Editing a minibinder against a Streptomyces DUF1963 protein

Our starting design is an 85-residue minibinder that rests its first and third helices against a largely loop-built surface of the target, a DUF1963 domain-containing protein from Streptomyces. Every structure and binding effect here is a computed prediction, and nothing has been measured.

The target: MPSRDAGRTLSVTDGTIAAMTPIDEQLVRATAAEHGVPGPVAQEFIARSRPCVHLVPYDEVPLSRRENARPAARTGGLPALPDGTDRPRHGGPLVLSVDCAMLPREVLDIELPADGHLLFFTEIEYEPDSSVVLHVPAGVPTTEHSATYELDGDTVRATVYEPRSLYPLTGQTCRSDWREAPATRAFLAGDAGVAGQEGAGGTTAEDVLDNFERAVLDALCGGTRPGVGVQLGGFSDPWDMAPDEGDLVLLAQMAGQAIDHDVFTMNLIVGTRTDIAARKYAALRFEQQC

The starting binder: GDDDDPDDPDSPKGRKKRTKAQVKIIKHVLDLIAERNAYPEGSREWEEYREMAIEAIQNSIAELKKIGGAEKAIEFLRSKLAELQ

Structure prediction before any mutation:
């Protein structure tokens, strides 16, 4: 079994081996010291962190990162597909298109295509079985498909969500069970949780960790991390049990409200790193949560 | 795999079964609200569907709590309940 030290960069000098971008350990440790979080606890956080790319509306890009921000994705709209390629029969409406060349994909610990577009056909409105991911190669001619089309002799009208540009914002996520790790449990069970004796306004060990986690994740996003929305890689923000467990990792998270503000679902696409790297998108699992 | 047992509520199939139950409940409420919106505000039919939607939301919140894992849907339904009253 390969090492789960996914944050280490391989030593190959020519860059031909895809390297997982290291977690910003220095920032985590500095923030931990600032918040009174012991080094072993910071290490538990680091060990359970994964890089991600948030895809956010322009007004959610921190000011520090706006000057050169360029879109990498679009919600909604109509699909542009190669000649001879039909809409997926069982995928639902187009909800997200990702321009892979515009992603900072080297920061991720999953392997995405270097170029072309990832199209997400997903029924976000309360149909938990319907999602298809397609990769459209760069350089092939495409035609935009109408929302109205023929399927098995019937005229079908796909839902068309309002198109909105999304901007890439690199960040990190931490698995929620980091609070169950040995050093973290010891901190929570120790003297910090008895804080009434310390006179710090009743700040508990739990509050300390909450403040630390928020501060780290904000800083990694350039000031304030975005709300839960569209995310590639990292750990999911599940509303129920996380489907990204064991060998399954998150390809994409799409909160329905990020596509259409009246849609209250969480849509999660997970698979193995091997299947994602091989672009075996038909092997991925889709889970919708309410 | 072995994690596909639908009788295990924590397995992938068990979670999908739970989501399908939640979806059915939520869709029923949304359909009633859509029916109300098809009639002029204040008409008899509009008032009838409003009352049906209110009752359905209240029953749905109770049922979603029994199923579990639907805290966001419950928040949404409470917001809709407030709008209807």
């Amino acid at each position: 079994m390969p090492s789960r030290d996914a944050g280490r960069t391989l030593s190959v000098t020519d860059g031909t081996i895809a390297a997982m971008t290291p977690i910003d350990e220095q920032l985590v440790r500095a923030t931990a010291a600032e918040h009174g979080v012991p080094g072993p606890v910071a290490q538990e956080f680091i060990a359970r962190s994964r890089p991600c790319v948030h895809l956010v509306p322009y007004d959610e890009v921190p000011l520090s990162r706006r000057e050169n921000a360029r879109p990498a994705a679009r919600t909604g709209g109509l699909p542009a597909l190669p000649d001879g390629t039909d809409r997926p029969r069982h995928g639902g409406p187009l909800v997200l298109s990702v321009d892979c060349a515009m992603l900072p994909r080297e920061v991720l610990d999953i392997e995405l295509p270097a170029d072309g577009h990832l199209l997400f056909f997903t029924e976000i409105e309360y149909e938990p079985d319907s999602s298809v991911v397609l990769h459209v190669p760069a350089g092939v001619p495409t035609t935009e498909h109408s929302a109205t089309y023929e399927l098995d002799g019937d005229t079908v009208r796909a839902t068309v969500y309002e198109p909105r540009s999304l901007y890439p914002l690199t960040g990190q996520t931490c698995r929620s069970d980091w609070r169950e790790a040995p050093a973290t449990r010891a901190f929570l069970a120790g003297d910090a949780g008895v804080a009434g004796q310390e006179g710090a306004g009743g700040t508990t060990a739990e509050d300390v960790l909450d403040n630390f986690e928020r501060a780290v994740l904000d800083a990694l996003c350039g000031g304030t991390r975005p709300g839960v929305g569209v995310q590639l890689g990292g750990f999911s923000d599940p509303w129920d049990m996380a489907p990204d467990e064991g060998d399954l990792v998150l390809l994409a998270q799409m909160a329905g409200q990020a596509i259409d503000h009246d849609v209250f679902t969480m849509n999660l696409i997970v698979g193995t790193r091997t299947d994602i790297a091989a672009r075996k998108y038909a092997a991925l699992r889709f889970e919708q949560q309410c | 795999g072995d994690d596909d047992d639908p009788d295990d509520p924590d397995s992938p199939k068990g979670r999908k079964k739970r989501t399908k139950a939640q979806v059915k409940i939520i869709k029923h409420v949304l359909d009633l609200i859509a029916e109300r919106n098809a009639y002029p505000e204040g008409s008899r039919e509009w008032e009838e569907y409003r009352e049906m939607a209110i009752e359905a939301i209240q029953n749905s919140i109770a049922e979603l709590k029994k199923i579990g894992g639907a805290e966001k849907a419950i928040e949404f339904l409470r917001s809709k309940l407030a709008e209807l009253q």

Along helix 1, the binder's R15, R18 and K20 form salt bridges with the target's E287, D240 and D129, while V23, I26, K27 and L30 gather around the target's Y126. Helix 3 meets the target's W239, F264 and terminal C290. Each step edits the parent sequence, meaning the best design so far, and is compared with it.

1. We begin with R to M at position 18, where the arginine pairs with the target's D240. The variant comes out far behind in the prediction, with no reliable pose. Methionine is long but uncharged, so the lost salt bridge is the likely cause.

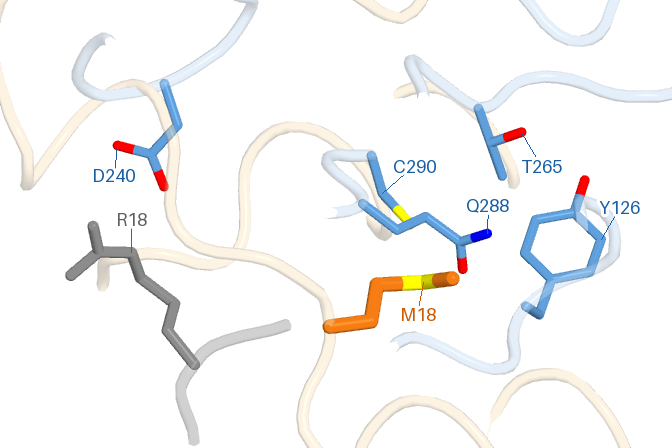
R to M at position 18, laid onto the parent's pose near target Y126, D240, T265, Q288 and C290, with the old side chain gray, the new one orange and target residues blue. These views use one predicted model apiece and draw its polar contacts as dashes; the text goes by what most predictions agree on, which may be fewer bonds.

2. Next, R to H at position 18 changes that same partner of target D240. The prediction puts it far behind, and its placement is uncertain. Histidine, shorter and mostly neutral, probably cannot sustain the pairing.

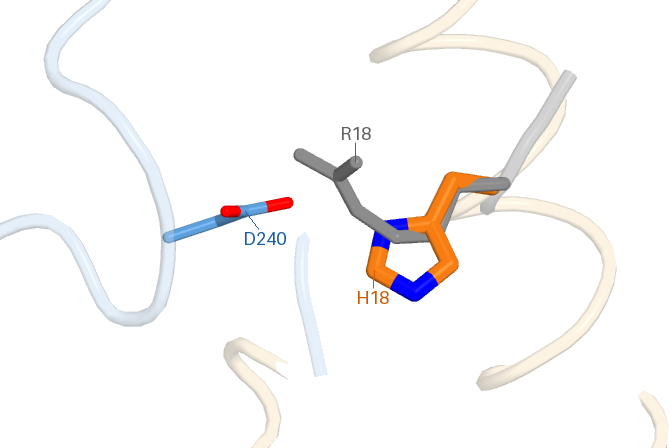
R to H at position 18, with target D240.

3. Three edits come together: D to W at position 10, against target M241; G to N at position 69, a loop residue grazing target W239, D240 and C290; and F to I at position 76, against target F264. They come out about level with the parent, which stays. W10 still meets M241, N69 hydrogen-bonds to D240, and I76 touches W239 and F264. The added contacts bring no net gain, though individual effects could cancel.

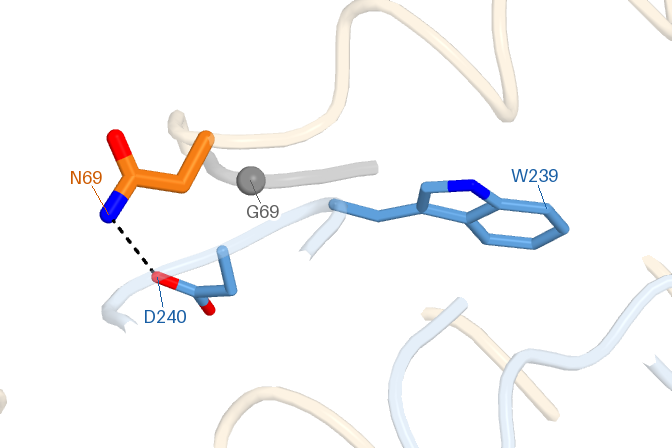
G to N at position 69, with target W239 and D240.

4. Now take Q to E at position 22, where the glutamine lies against target C290. This falls far behind in the prediction, without a dependable pose. The new negative charge may be repelled by the target's nearby D240 and by the carboxylate ending its chain.

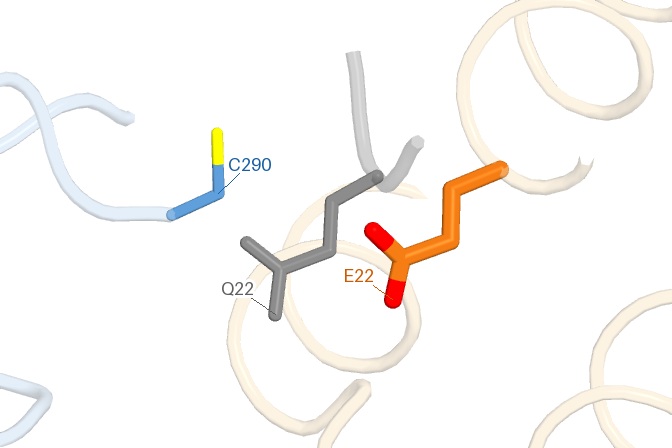
Q to E at position 22, laid onto the parent's pose beside target C290.

5. With R to H at position 15, we replace an arginine that leans on target M241 and forms a salt bridge with E287. The variant comes out far behind and is not placed with confidence. Histidine plausibly lacks both the reach and the charge.

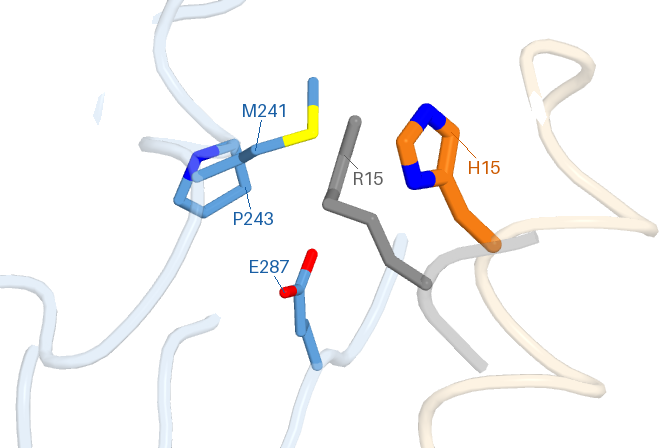
R to H at position 15, with target M241, P243 and E287.

6. A to L at position 21 alters a helix 1 residue with no steady target contact. The prediction is roughly even, so the parent stays. Leucine finds no steady partner either, but the pose shifts: binder I26 gains target F264, for example, while binder D10 loses M241. These exchanges may simply balance.

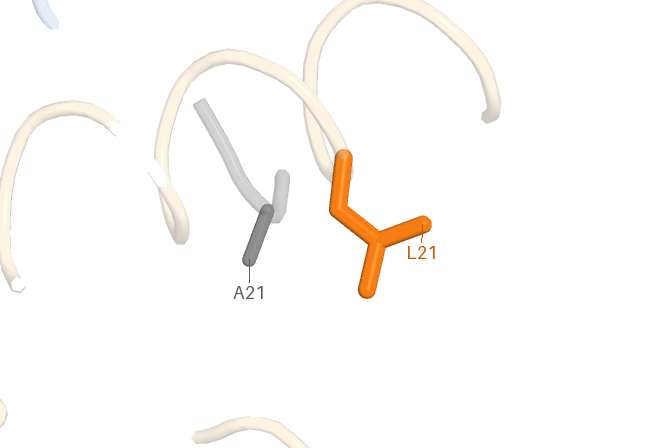
A to L at position 21, with no target residue close enough to draw.

7. On helix 3, K to L at position 72 replaces a lysine lying against target W239. It comes out behind in the prediction, with no trustworthy pose. Lysine can lay its chain along an aromatic ring and offer it a positive charge, which branched, neutral leucine may fail to imitate.

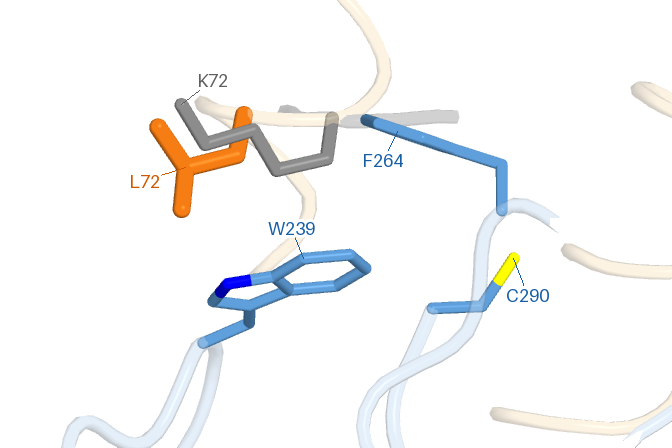
K to L at position 72, with target W239, F264 and C290.

8. R to K at position 15 returns to the arginine touching target M241 and E287. The prediction leaves it far behind, its pose unresolved. Since lysine keeps the charge, this and the histidine result suggest that arginine's length and flat, hydrogen-bonding tip matter.

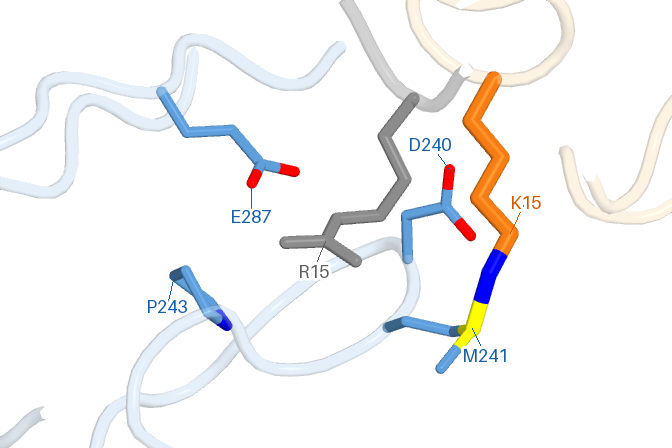
R to K at position 15, with target D240, M241, P243 and E287.

9. F to Q at position 76 swaps the ring that rests on target F264. The variant comes out about level and is not kept. Glutamine still meets F264 and adds a hydrogen bond to target Q257, so an aromatic ring seems optional here.

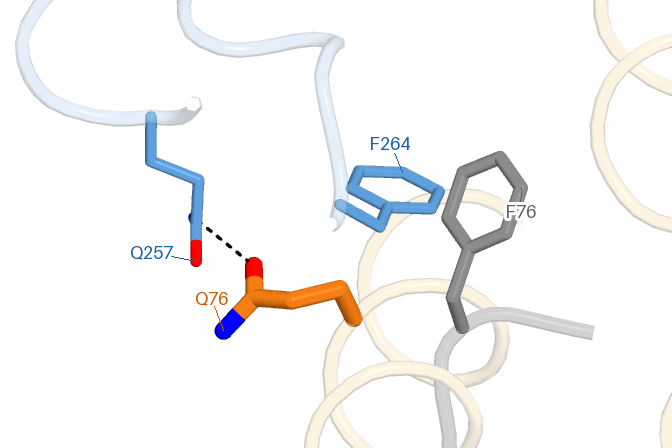
F to Q at position 76, with target Q257 and F264.

10. This step combines R to E at position 18, L to T at position 30 and F to N at position 76, whose old residues touch target D240, Y126 and F264, respectively. Together they land far behind in the prediction, with no reliable pose. An acid facing D240 is a natural suspect, given the earlier edits at 18, but the effects cannot be separated.

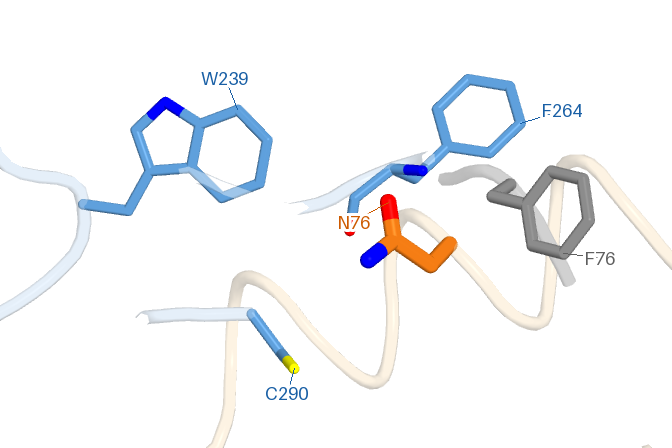
F to N at position 76, laid onto the parent's pose near target W239, F264 and C290.

11. Here we have P to D at position 12, K to N at position 20 and A to W at position 70. The proline and alanine only brush target R285 and C290, respectively, while the lysine contacts P128 and pairs with D129. The combination comes out behind, with uncertain placement. A lost salt bridge or a crowded tryptophan could each contribute.

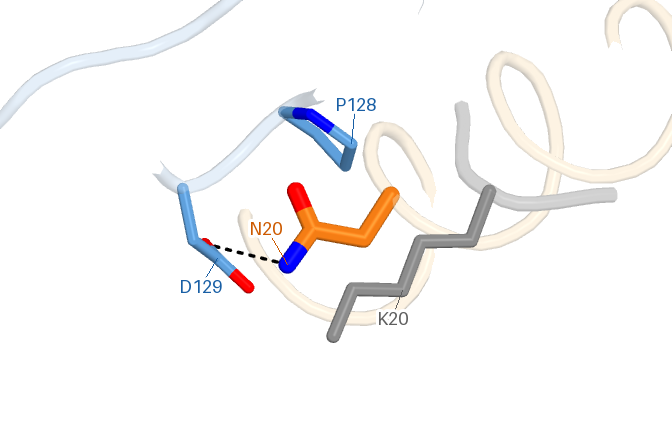
K to N at position 20, with target P128 and D129.

12. A to L at position 73 enlarges a helix 3 residue that sits against target C290. It comes out ahead in the prediction and becomes the parent sequence. Leucine makes only glancing contact with C290, so the contacts do not explain the gain.

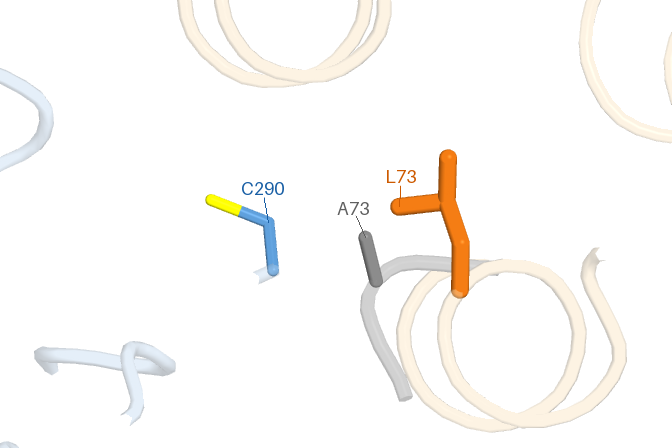
A to L at position 73, with target C290.

13. F to Y at position 76 adds a hydroxyl to the ring on target F264. The prediction is essentially unchanged, and phenylalanine stays. Tyrosine meets the same partner, its hydroxyl apparently adding little.

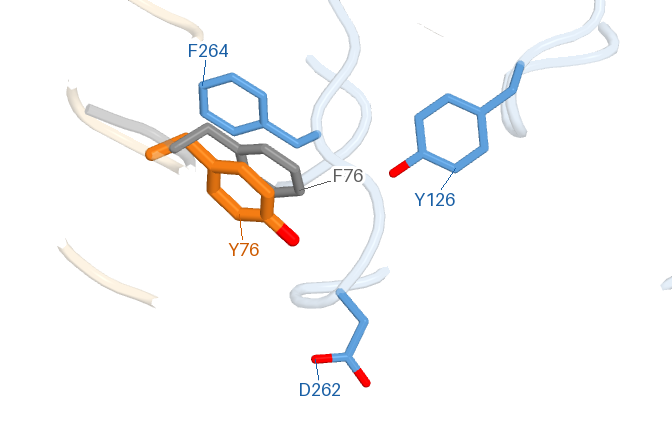
F to Y at position 76, with target Y126, D262 and F264.

14. We now make Q to K at position 22, G to R at position 69 and L to A at position 73. In the parent, the glutamine and leucine just graze target C290, and the glycine has no steady partner. The trio comes out ahead in the prediction and is carried forward. K22 forms a salt bridge with target D240, lies against C290 and hydrogen-bonds to its backbone. R69 also pairs with D240 and rests on M241, while A73 skims F264 and C290. More positive charge around D240 is a plausible reason, consistent with the glutamate result at 22, though no edit can be credited alone.

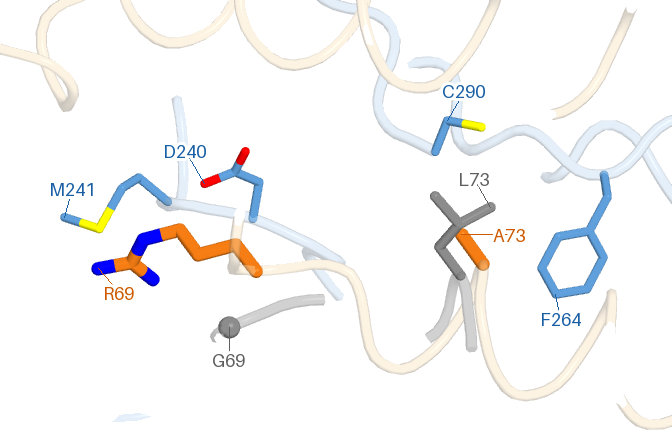
G to R at position 69 and L to A at position 73, with the old binder laid onto the new pose near target D240, M241, F264 and C290.

15. K to W at position 27 replaces a lysine resting on target Y126. The variant moves ahead in the prediction and is the new parent sequence. Tryptophan lies against target E125 and V263 and hydrogen-bonds to the E125 backbone, while binder T19 gains target Q289. The broad ring probably suits this spot by offering both a packing surface and a hydrogen-bond donor.

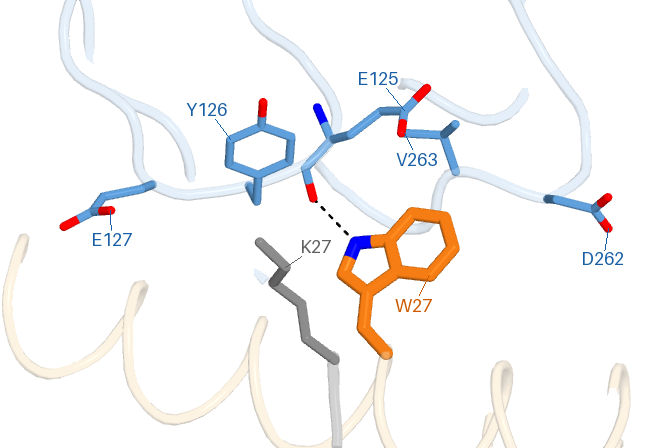
K to W at position 27, with target E125, Y126, E127, D262 and V263.

16. A to I at position 73 changes the alanine lightly touching target F264 and C290. It comes out far behind in the prediction. Isoleucine presses on both, but binder I26 loses C290, suggesting that extra bulk crowds this version of the interface.

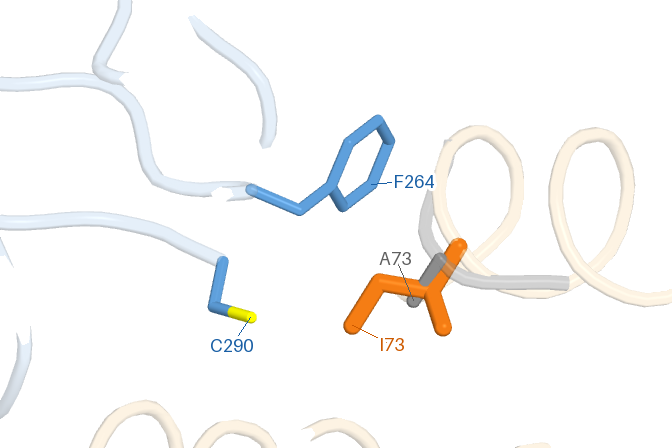
A to I at position 73, with target F264 and C290.

17. A to L at position 73 repeats an earlier edit in the present parent, where the alanine skims target F264 and C290. This time the prediction puts it far behind. Leucine sits against C290, and helix 1 trades contacts: binder T19 leaves target Q288 and Q289 for P128, and binder K20 pairs with D129 while losing its packing against E127. With K22, W27 and R69 present, there may no longer be room for the leucine that helped in step 12.

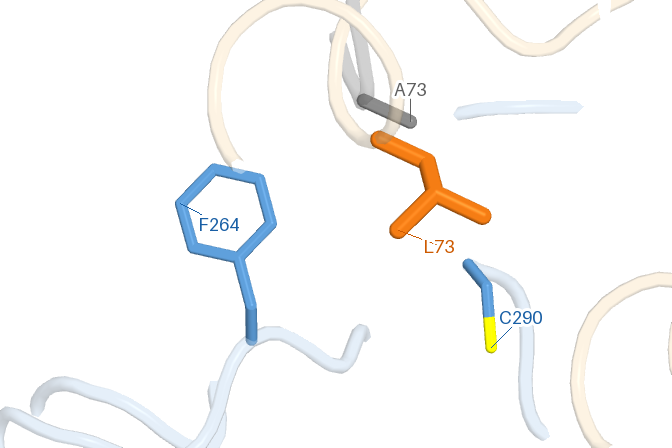
A to L at position 73, with target F264 and C290.

The best design overall comes from step 15 and differs from the start by K22, W27 and R69. It comes out far ahead of the start in the prediction, with a confidently modelled interface.

The final binder: GDDDDPDDPDSPKGRKKRTKAKVKIIWHVLDLIAERNAYPEGSREWEEYREMAIEAIQNSIAELKKIGRAEKAIEFLRSKLAELQ

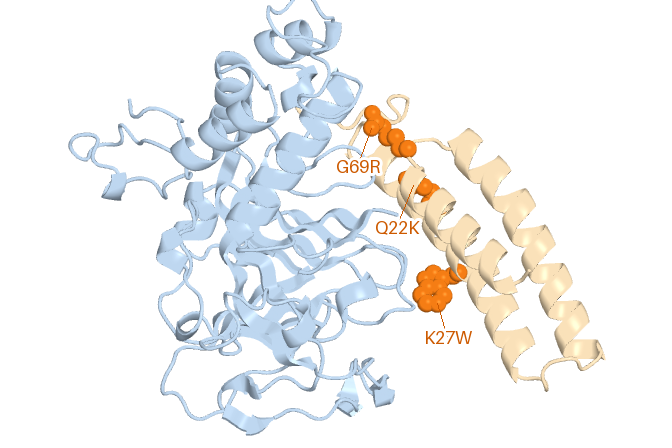
The final complex, with the target pale blue, the binder pale orange and side chains that differ from the start as orange spheres.

So what does this target want? The predictions favor positive charge facing its acidic residues: binder R15 at target E287, and binder R18 at target D240, joined by K22 and R69, which were only tested together. They favor lysine at 72 against target W239, and tryptophan at 27 against target E125 and V263. Binder T19, K20, V23 and I26 support the modelled interface, though none was edited alone. Position 76 tolerates phenylalanine, tyrosine or glutamine against target F264. The predictions argue against replacing the arginine at 15, even with lysine, removing the positive charge at 18 or 72, placing an acid at 22, and enlarging the alanine at 73 once K22, W27 and R69 are in place.